# Side-chain changes in a minibinder against a Lachnoclostridium cell wall binding repeat protein

## The starting design

The starting design was a helical, 66-residue minibinder directed at a cell wall binding repeat-containing protein from Lachnoclostridium, possibly a single domain of it. All structures and binding outcomes described here were predicted computationally rather than measured.

Target sequence: MRWKKLRTAILAACMAGIAAAPAFADGYELDVSNLRWDTANGTAYWDGASDAVSYEVRLYMNGMPIADARTVSGTSCTFPGAMMGGSYTFQVRAVHDSTNKGEWESSEPWNISWADIGAMPEYSYYGNSSGGPGDPNASLSGSWVQDDIGWWYRNGDQTYPASCWQEIGGKWYYFNEYGYMVTGWVLSGGIWYYCGADGAMLTDTVTPDGYTVDGSGTWVQG

Starting binder sequence: DDDEILSKVPEDLLEELYKEYKIHFRTGAMFDFMIALVKVAKELGIEDSQAFVMAILNYSYKRLLQ

A model of the two together, with the target as the first chain:
Amino acid sequence: MRWKKLRTAILAACMAGIAAAPAFADGYELDVSNLRWDTANGTAYWDGASDAVSYEVRLYMNGMPIADARTVSGTSCTFPGAMMGGSYTFQVRAVHDSTNKGEWESSEPWNISWADIGAMPEYSYYGNSSGGPGDPNASLSGSWVQDDIGWWYRNGDQTYPASCWQEIGGKWYYFNEYGYMVTGWVLSGGIWYYCGADGAMLTDTVTPDGYTVDGSGTWVQG
Amino acid sequence: DDDEILSKVPEDLLEELYKEYKIHFRTGAMFDFMIALVKVAKELGIEDSQAFVMAILNYSYKRLLQ
Repeated sequence: MRWKKLRTAILAACMAGIAAAPAFADGYELDVSNLRWDTANGTAYWDGASDAVSYEVRLYMNGMPIADARTVSGTSCTFPGAMMGGSYTFQVRAVHDSTNKGEWESSEPWNISWADIGAMPEYSYYGNSSGGPGDPNASLSGSWVQDDIGWWYRNGDQTYPASCWQEIGGKWYYFNEYGYMVTGWVLSGGIWYYCGADGAMLTDTVTPDGYTVDGSGTWVQG
Repeated sequence: DDDEILSKVPEDLLEELYKEYKIHFRTGAMFDFMIALVKVAKELGIEDSQAFVMAILNYSYKRLLQ
């Protein structure tokens, strides 16, 4: 349902003791506005919609999307990593539920000059965001936590995975018996898998040490 | 032009770069991939690293839509 309404008659009818709950034929207020960049931090901001439960955000560079749309609960989104040269726009829509979403709104472009990698940090694999490896956004039900031993994942119910695989933000991670994210080779169920430097299991690729893994992440001996 | 740049990339490397592109696209980590692509450009002797990065991203996005 994509229409919104404000009704003066609804306010007057509320004085007549209308039962709490009747949904009138009006639509949800799902319009976002005032889309803007904070160019100091690479953070997108917008003014929210009153009936939004969440927002979907997608990032474009030179008119090309460079990530899947993400769901966020607040009215801002920081994109991971240092932004490189290009013309960046983001789009946002408010979400009430899976069938009630607002229109996509587009930001003005933020134009960034191209940066030479020689002027960037010596190396960087993005996995040290505020939301933990592989998901810099707080839209997940849990959160990544780093301590002096390593990374672990705190579920929304305050539990954490241990001695298991867990899919987080579309990537598979293995957590050891102490609950810490593992990098490198993992023997699980008699099968060898490889978790990259950010902890994510590799699929359909060659590992940094030269071995092939298939679409299931299984090492292909050969 | 993109075709000229892509012709300098070994086919097996281009396949690996596309697989990495898909992972970074899904996770919102495209800027880390772009940094890695600048390093690949240097290893291939491609002086215009921006043109290389954009050629790989344009190729990969077009392929993703297929």

The interface was largely hydrophobic. In the binder's second helix, Phe25 lay along the target loop from Pro65 to Asp68, forming a backbone hydrogen bond with Asp68. In the third, Met30 met the target's Ile66, Phe31 covered its Gly81, Ala82, Met83 and Tyr88, and Met34 reached its Met61 and Met84. The fourth helix rested against the target's Trp114, Met61, Met64 and Pro65.

## Glu16 to Asn

The interaction between the target and the Glu16 to Asn mutant was predicted to be essentially unaffected. Glu16, in the second helix, had no stable partner, whereas Asn met the target's Trp185 as the binder repositioned. This contact brought no evident gain, and the change was not kept.

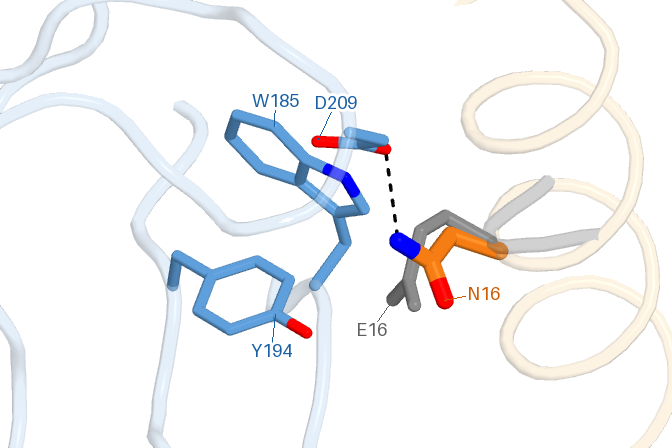
Glu16 to Asn near the target's Trp185, Tyr194 and Asp209, with the old side chain gray, the new one orange and target residues blue. Dashes in these pictures mark polar contacts in a single prediction; the discussion ignores those that don't recur across predictions.

## Glu16 to Asp and Ile35 to Val

Once Glu16 became Asp and Ile35 became Val, predicted binding stayed much as before. Asp16 remained unengaged. In the third helix, the smaller but still hydrophobic Val35 retained the target's Met120 and added its Ile117 in a shifted pose. The starting design remained the best so far.

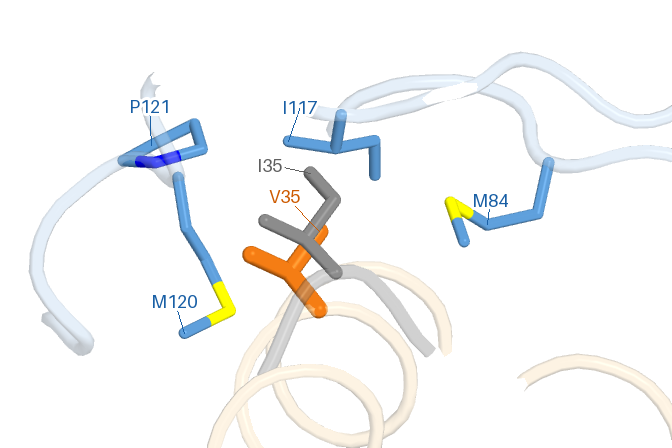
Ile35 to Val beside the target's Met84, Ile117, Met120 and Pro121.

## Leu57 to Met

Leu57 to Met was evaluated for its predicted effect on binding and proved neutral. This fourth-helix residue kept its contact with the target's Met64 and now also reached Ile66. The greasy patch apparently suited either side chain, and Leu was retained.

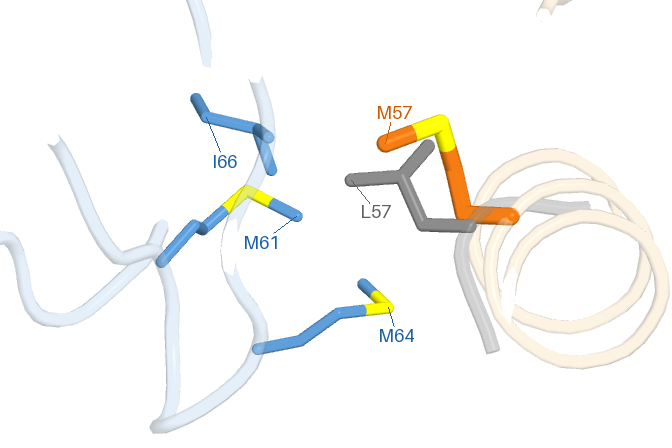
Leu57 to Met with the target's Met61, Met64 and Ile66.

## Ala36 to Lys and Lys39 to Phe

The modelled interaction benefited when Ala36 became Lys and Lys39 became Phe. Neither third-helix position had previously engaged the target. With the binder repositioned, Lys36 grazed the target's Tyr126 and Phe39 settled against its Trp192. Aromatic packing may have helped, but the two changes were not tested separately. This mutant became the best design so far.

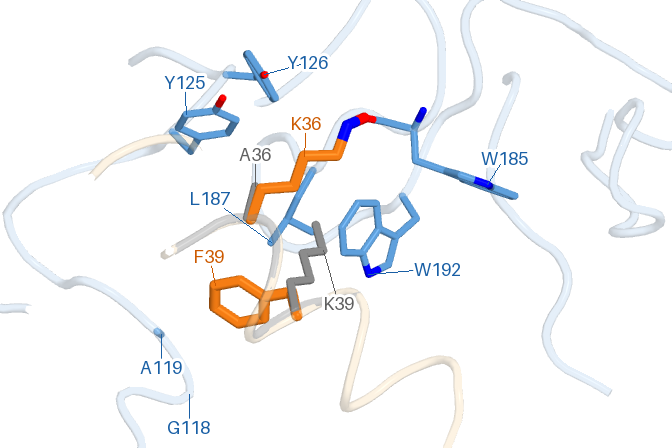
Ala36 to Lys and Lys39 to Phe near the target's Tyr126, Leu187 and Trp192.

## Lys42 to Phe

Once Lys42 was changed to Phe, the predicted interaction was undermined. Neither residue, in the third helix, held a contact with the target. The binder moved, and although Gln50 gained a hydrogen bond to the target's Trp114, Phe25 lost the target's Pro65 and Phe31 its Met84. The change was discarded.

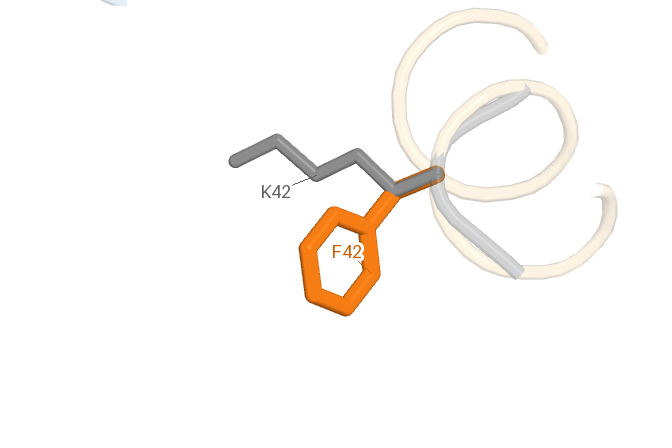
Lys42 to Phe, with no target residue close enough to be drawn.

## Met30 to Arg

Met30 to Arg was predicted to be strongly unfavorable and was dropped. Arg kept the target's Ile66, reached Phe79, and formed a salt bridge with Glu177 and a hydrogen bond to Tyr178. However, it also approached the target's Arg70, and the binder's Phe25 and Phe39 lost Pro65 and Trp192, respectively. Placing a charge against hydrophobic residues and near a like charge probably outweighed the new polar bonds.

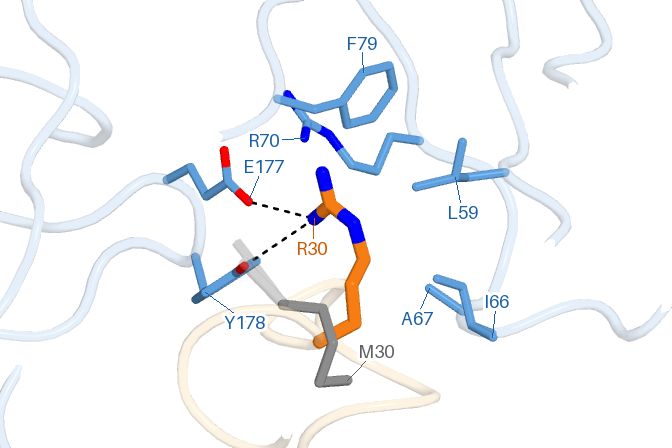
Met30 to Arg among the target's Ile66, Arg70, Phe79, Glu177 and Tyr178.

## Lys42 to Tyr

The computed interaction suffered in the Lys42 to Tyr mutant, so Lys stayed. Tyr only brushed the target's Ile117. As with Phe, a soluble, charged side chain had been exchanged for a ring with little to pack against, which may explain both results.

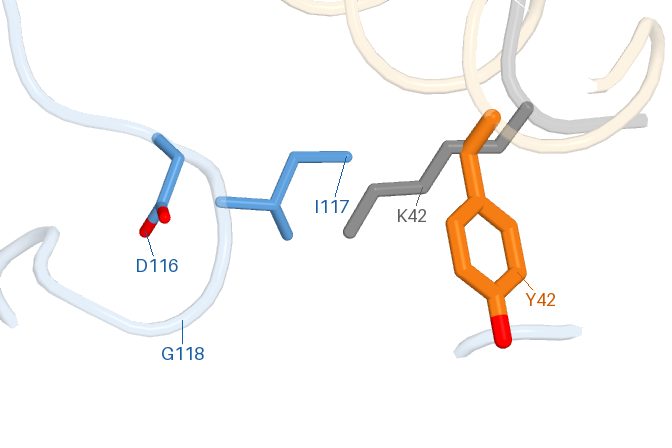
Lys42 to Tyr beside the target's Asp116, Ile117 and Gly118.

## Tyr21 to Met

Once Tyr21 became Met, the predicted interaction was severely weakened, and the change was rejected. Tyr21, in the second helix, had touched the target's Pro65 only lightly. Met lost that contact, and the binder shifted, separating Phe39 from the target's Trp192. So faint an original contact hardly explained so large an effect.

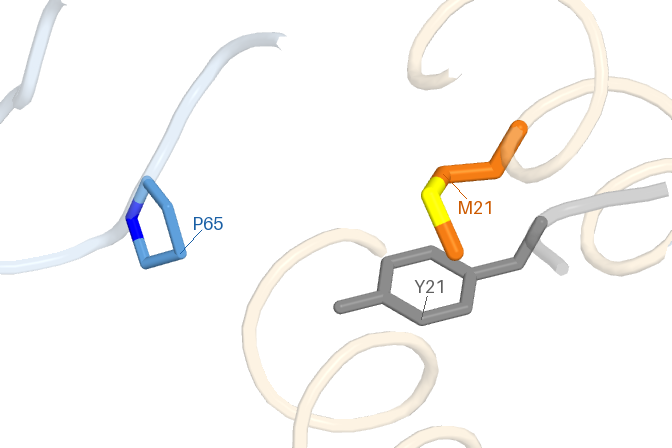
Tyr21 to Met near the target's Pro65.

## Ile35 to Arg

The prediction for Ile35 to Arg was favorable, and this mutant became the best design so far. Ile had rested on the target's Ile117, whereas Arg skimmed its Ala82 in a new pose. These contacts did not account for the gain. Phe39 also left the target's Trp192, suggesting that this pairing was dispensable.

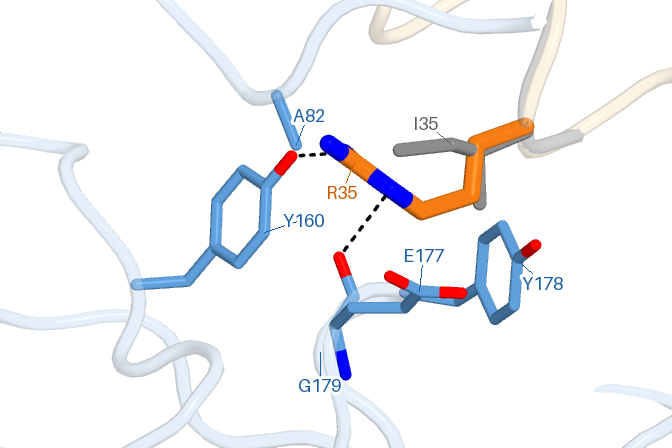
Ile35 to Arg near the target's Ala82, Tyr160, Glu177 and Tyr178.

## Phe25 to Trp

Predicted binding was little affected in the Phe25 to Trp mutant. Despite some movement of the binder, Trp covered the same target loop, Pro65 to Asp68, and preserved the backbone hydrogen bond. The larger ring appeared to fit without adding anything, so Phe remained.

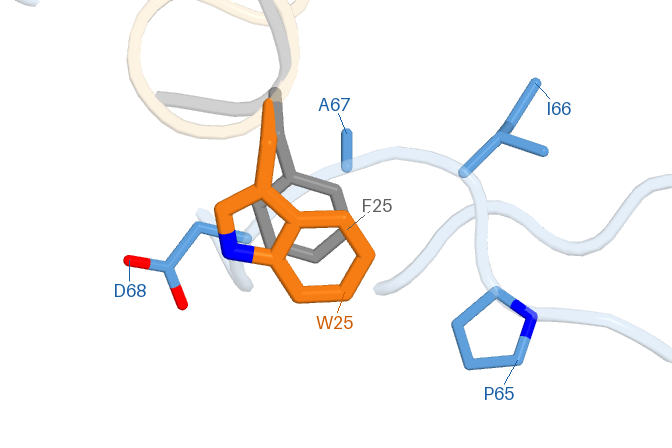
Phe25 to Trp along the target's Pro65, Ile66, Ala67 and Asp68.

## Phe39 to Met and Val53 to Arg

Once Phe39 became Met and Val53 became Arg, the modelled interaction weakened. Met39 found the target's Tyr178, where Phe had by then lacked a partner. Arg53, in the fourth helix, traded packing against the target's Trp114 for a salt bridge with Asp148 and a hydrogen bond to the Gly85 backbone. The binder's Val38 also left Trp114 as the pose rearranged. Losing hydrophobic cover there may have been costly, although neither change was isolated. Both were discarded.

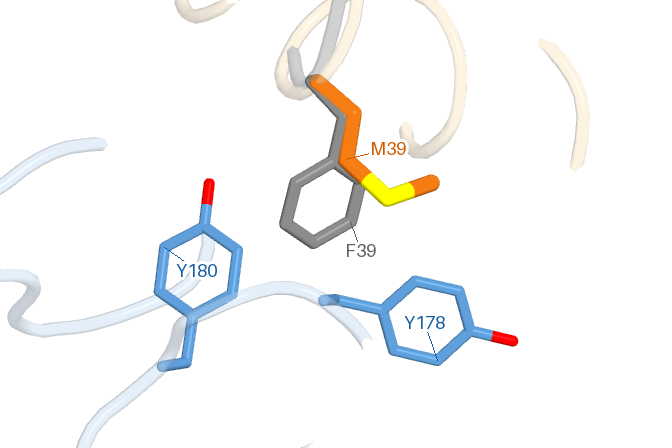
Phe39 to Met beside the target's Tyr178 and Tyr180.

## Glu43 to Asp

Glu43 to Asp was neutral for predicted binding and was not adopted. The pose moved, but neither acid held a target contact, so shortening this third-helix side chain while keeping its charge seemed to matter little.

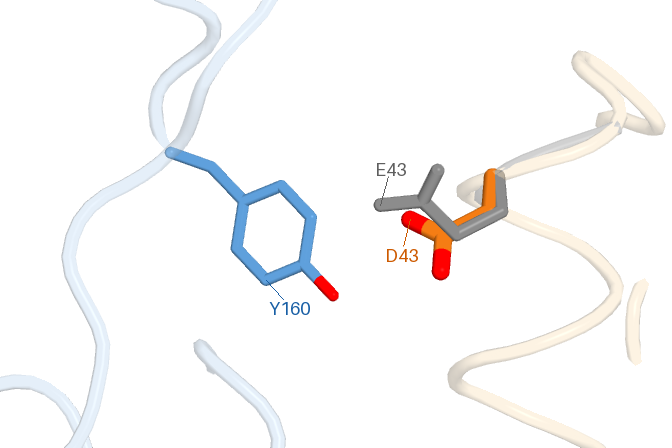
Glu43 to Asp near the target's Tyr160.

## Phe31 to Gly

The predicted interaction benefited from Phe31 to Gly. Phe had been pressed against the target's Leu59, Ile66, Ala82, Met83, Met84 and Tyr88. Gly instead formed backbone hydrogen bonds with the target's Gly81 and Ala82. The binder's Asp32 also bonded to Gly81 and its Ile23 reached Ile149, although Val38 lost Trp114. Removing the ring probably let the two main chains approach closely enough to pair. This became the best design so far.

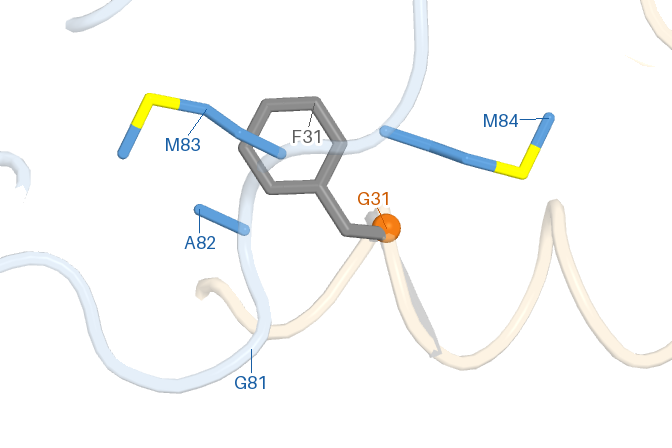
Phe31 to Gly against the target's Gly81, Ala82, Met83 and Met84.

## Phe25 to Ile and Tyr61 to Phe

Once Phe25 became Ile and Tyr61 became Phe, the computed interaction was undermined. Ile25 kept the backbone bond to the target's Asp68 but no longer packed against Pro65 or Asp68. Phe61, in the fourth helix, retained the target's Met64 and Pro65. Reduced coverage of the loop was a plausible cause, though the missing hydroxyl could also have mattered. Neither change was kept.

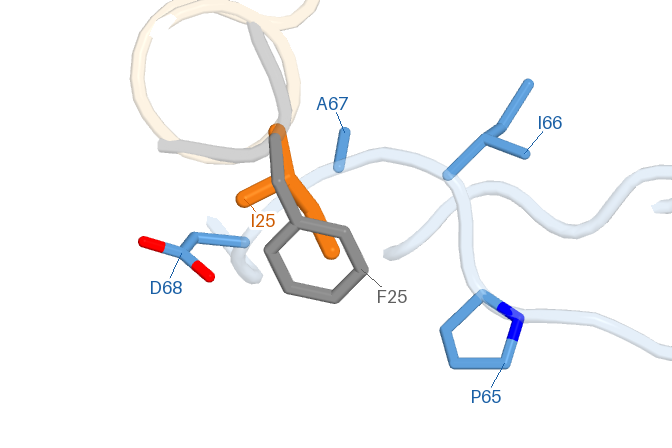
Phe25 to Ile along the target's Pro65, Ile66, Ala67 and Asp68.

## Tyr21 to Leu

Tyr21 to Leu was predicted to be highly unfavorable and was set aside. Like Met, Leu gave up the light contact with the target's Pro65. The binder's Tyr61 gained a hydrogen bond to the Pro65 backbone, while Val38 lost the target's Met84. The similar results for Met and Leu suggested that Tyr21 might support the binder's own structure.

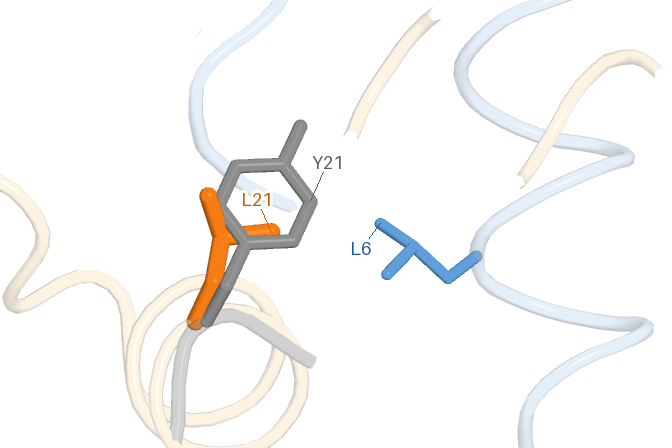
Tyr21 to Leu with the target's Leu6.

## Arg26 to His and Gly31 to Leu

The predicted interaction suffered greatly when Arg26 became His and Gly31 became Leu. In the second helix, His26 exchanged packing against the target's Ile149 for a hydrogen bond to Asp68. Leu31 contacted the target's Gly81, Ala82, Met83 and Tyr88, but the backbone bonds from binder positions 31 and 32 disappeared. Renewed bulk probably held the main chains apart, although His26 may have contributed. Both changes were rejected.

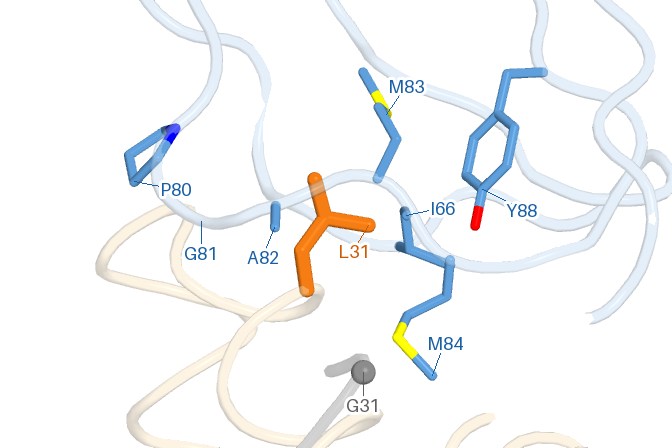
Gly31 to Leu beside the target's Gly81, Ala82, Met83 and Tyr88.

## The final design

The best design overall carried Phe31 to Gly, Ile35 to Arg, Ala36 to Lys and Lys39 to Phe. It was predicted to bind far better than the starting design, with a confidently modelled interface. Here Arg35 lay against the target's Met84 and hydrogen-bonded to its Met83 backbone, while Phe39 met its Leu187.

Final binder sequence: DDDEILSKVPEDLLEELYKEYKIHFRTGAMGDFMRKLVFVAKELGIEDSQAFVMAILNYSYKRLLQ

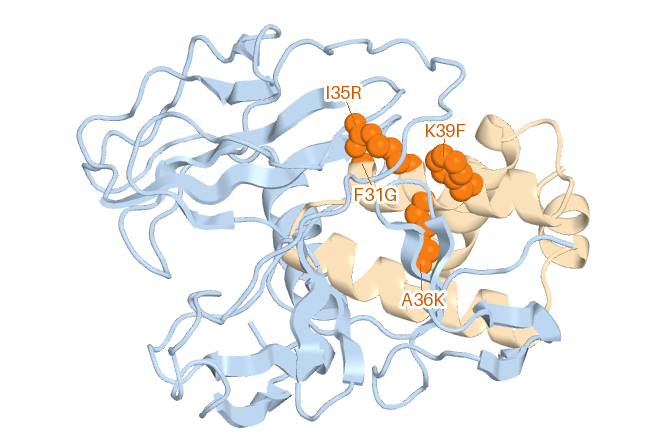
The final complex, with the target pale blue, the binder pale orange and side chains that differ from the start as orange spheres.

## What the target wants from a binder

The predictions favored backbone pairing with two target loops, surrounded by hydrophobic packing. Gly at binder position 31 allowed it and Asp32 to bond with the loop containing the target's Gly81 and Ala82, and Arg was preferred to Ile nearby at position 35. At position 25, Phe or Trp suited the target's Pro65 to Asp68 loop. The binder's Met30, Met34, Val38, Val53, Met54, Leu57 and Tyr61 covered the target's Met61, Met64, Pro65, Ile66, Met84 and Trp114, with Met also tolerated at position 57. Lys36 and Phe39 were supported only as a pair.

The predictions disfavored replacing Tyr21 with an aliphatic residue, placing Arg at position 30 and putting aromatic rings at position 42. Less certainly, because other changes accompanied them, they argued against Ile at 25, Leu at 31 and Arg at 53. New salt bridges did not ensure better predicted binding, and the changes tried at the peripheral positions 16 and 43 offered no gain.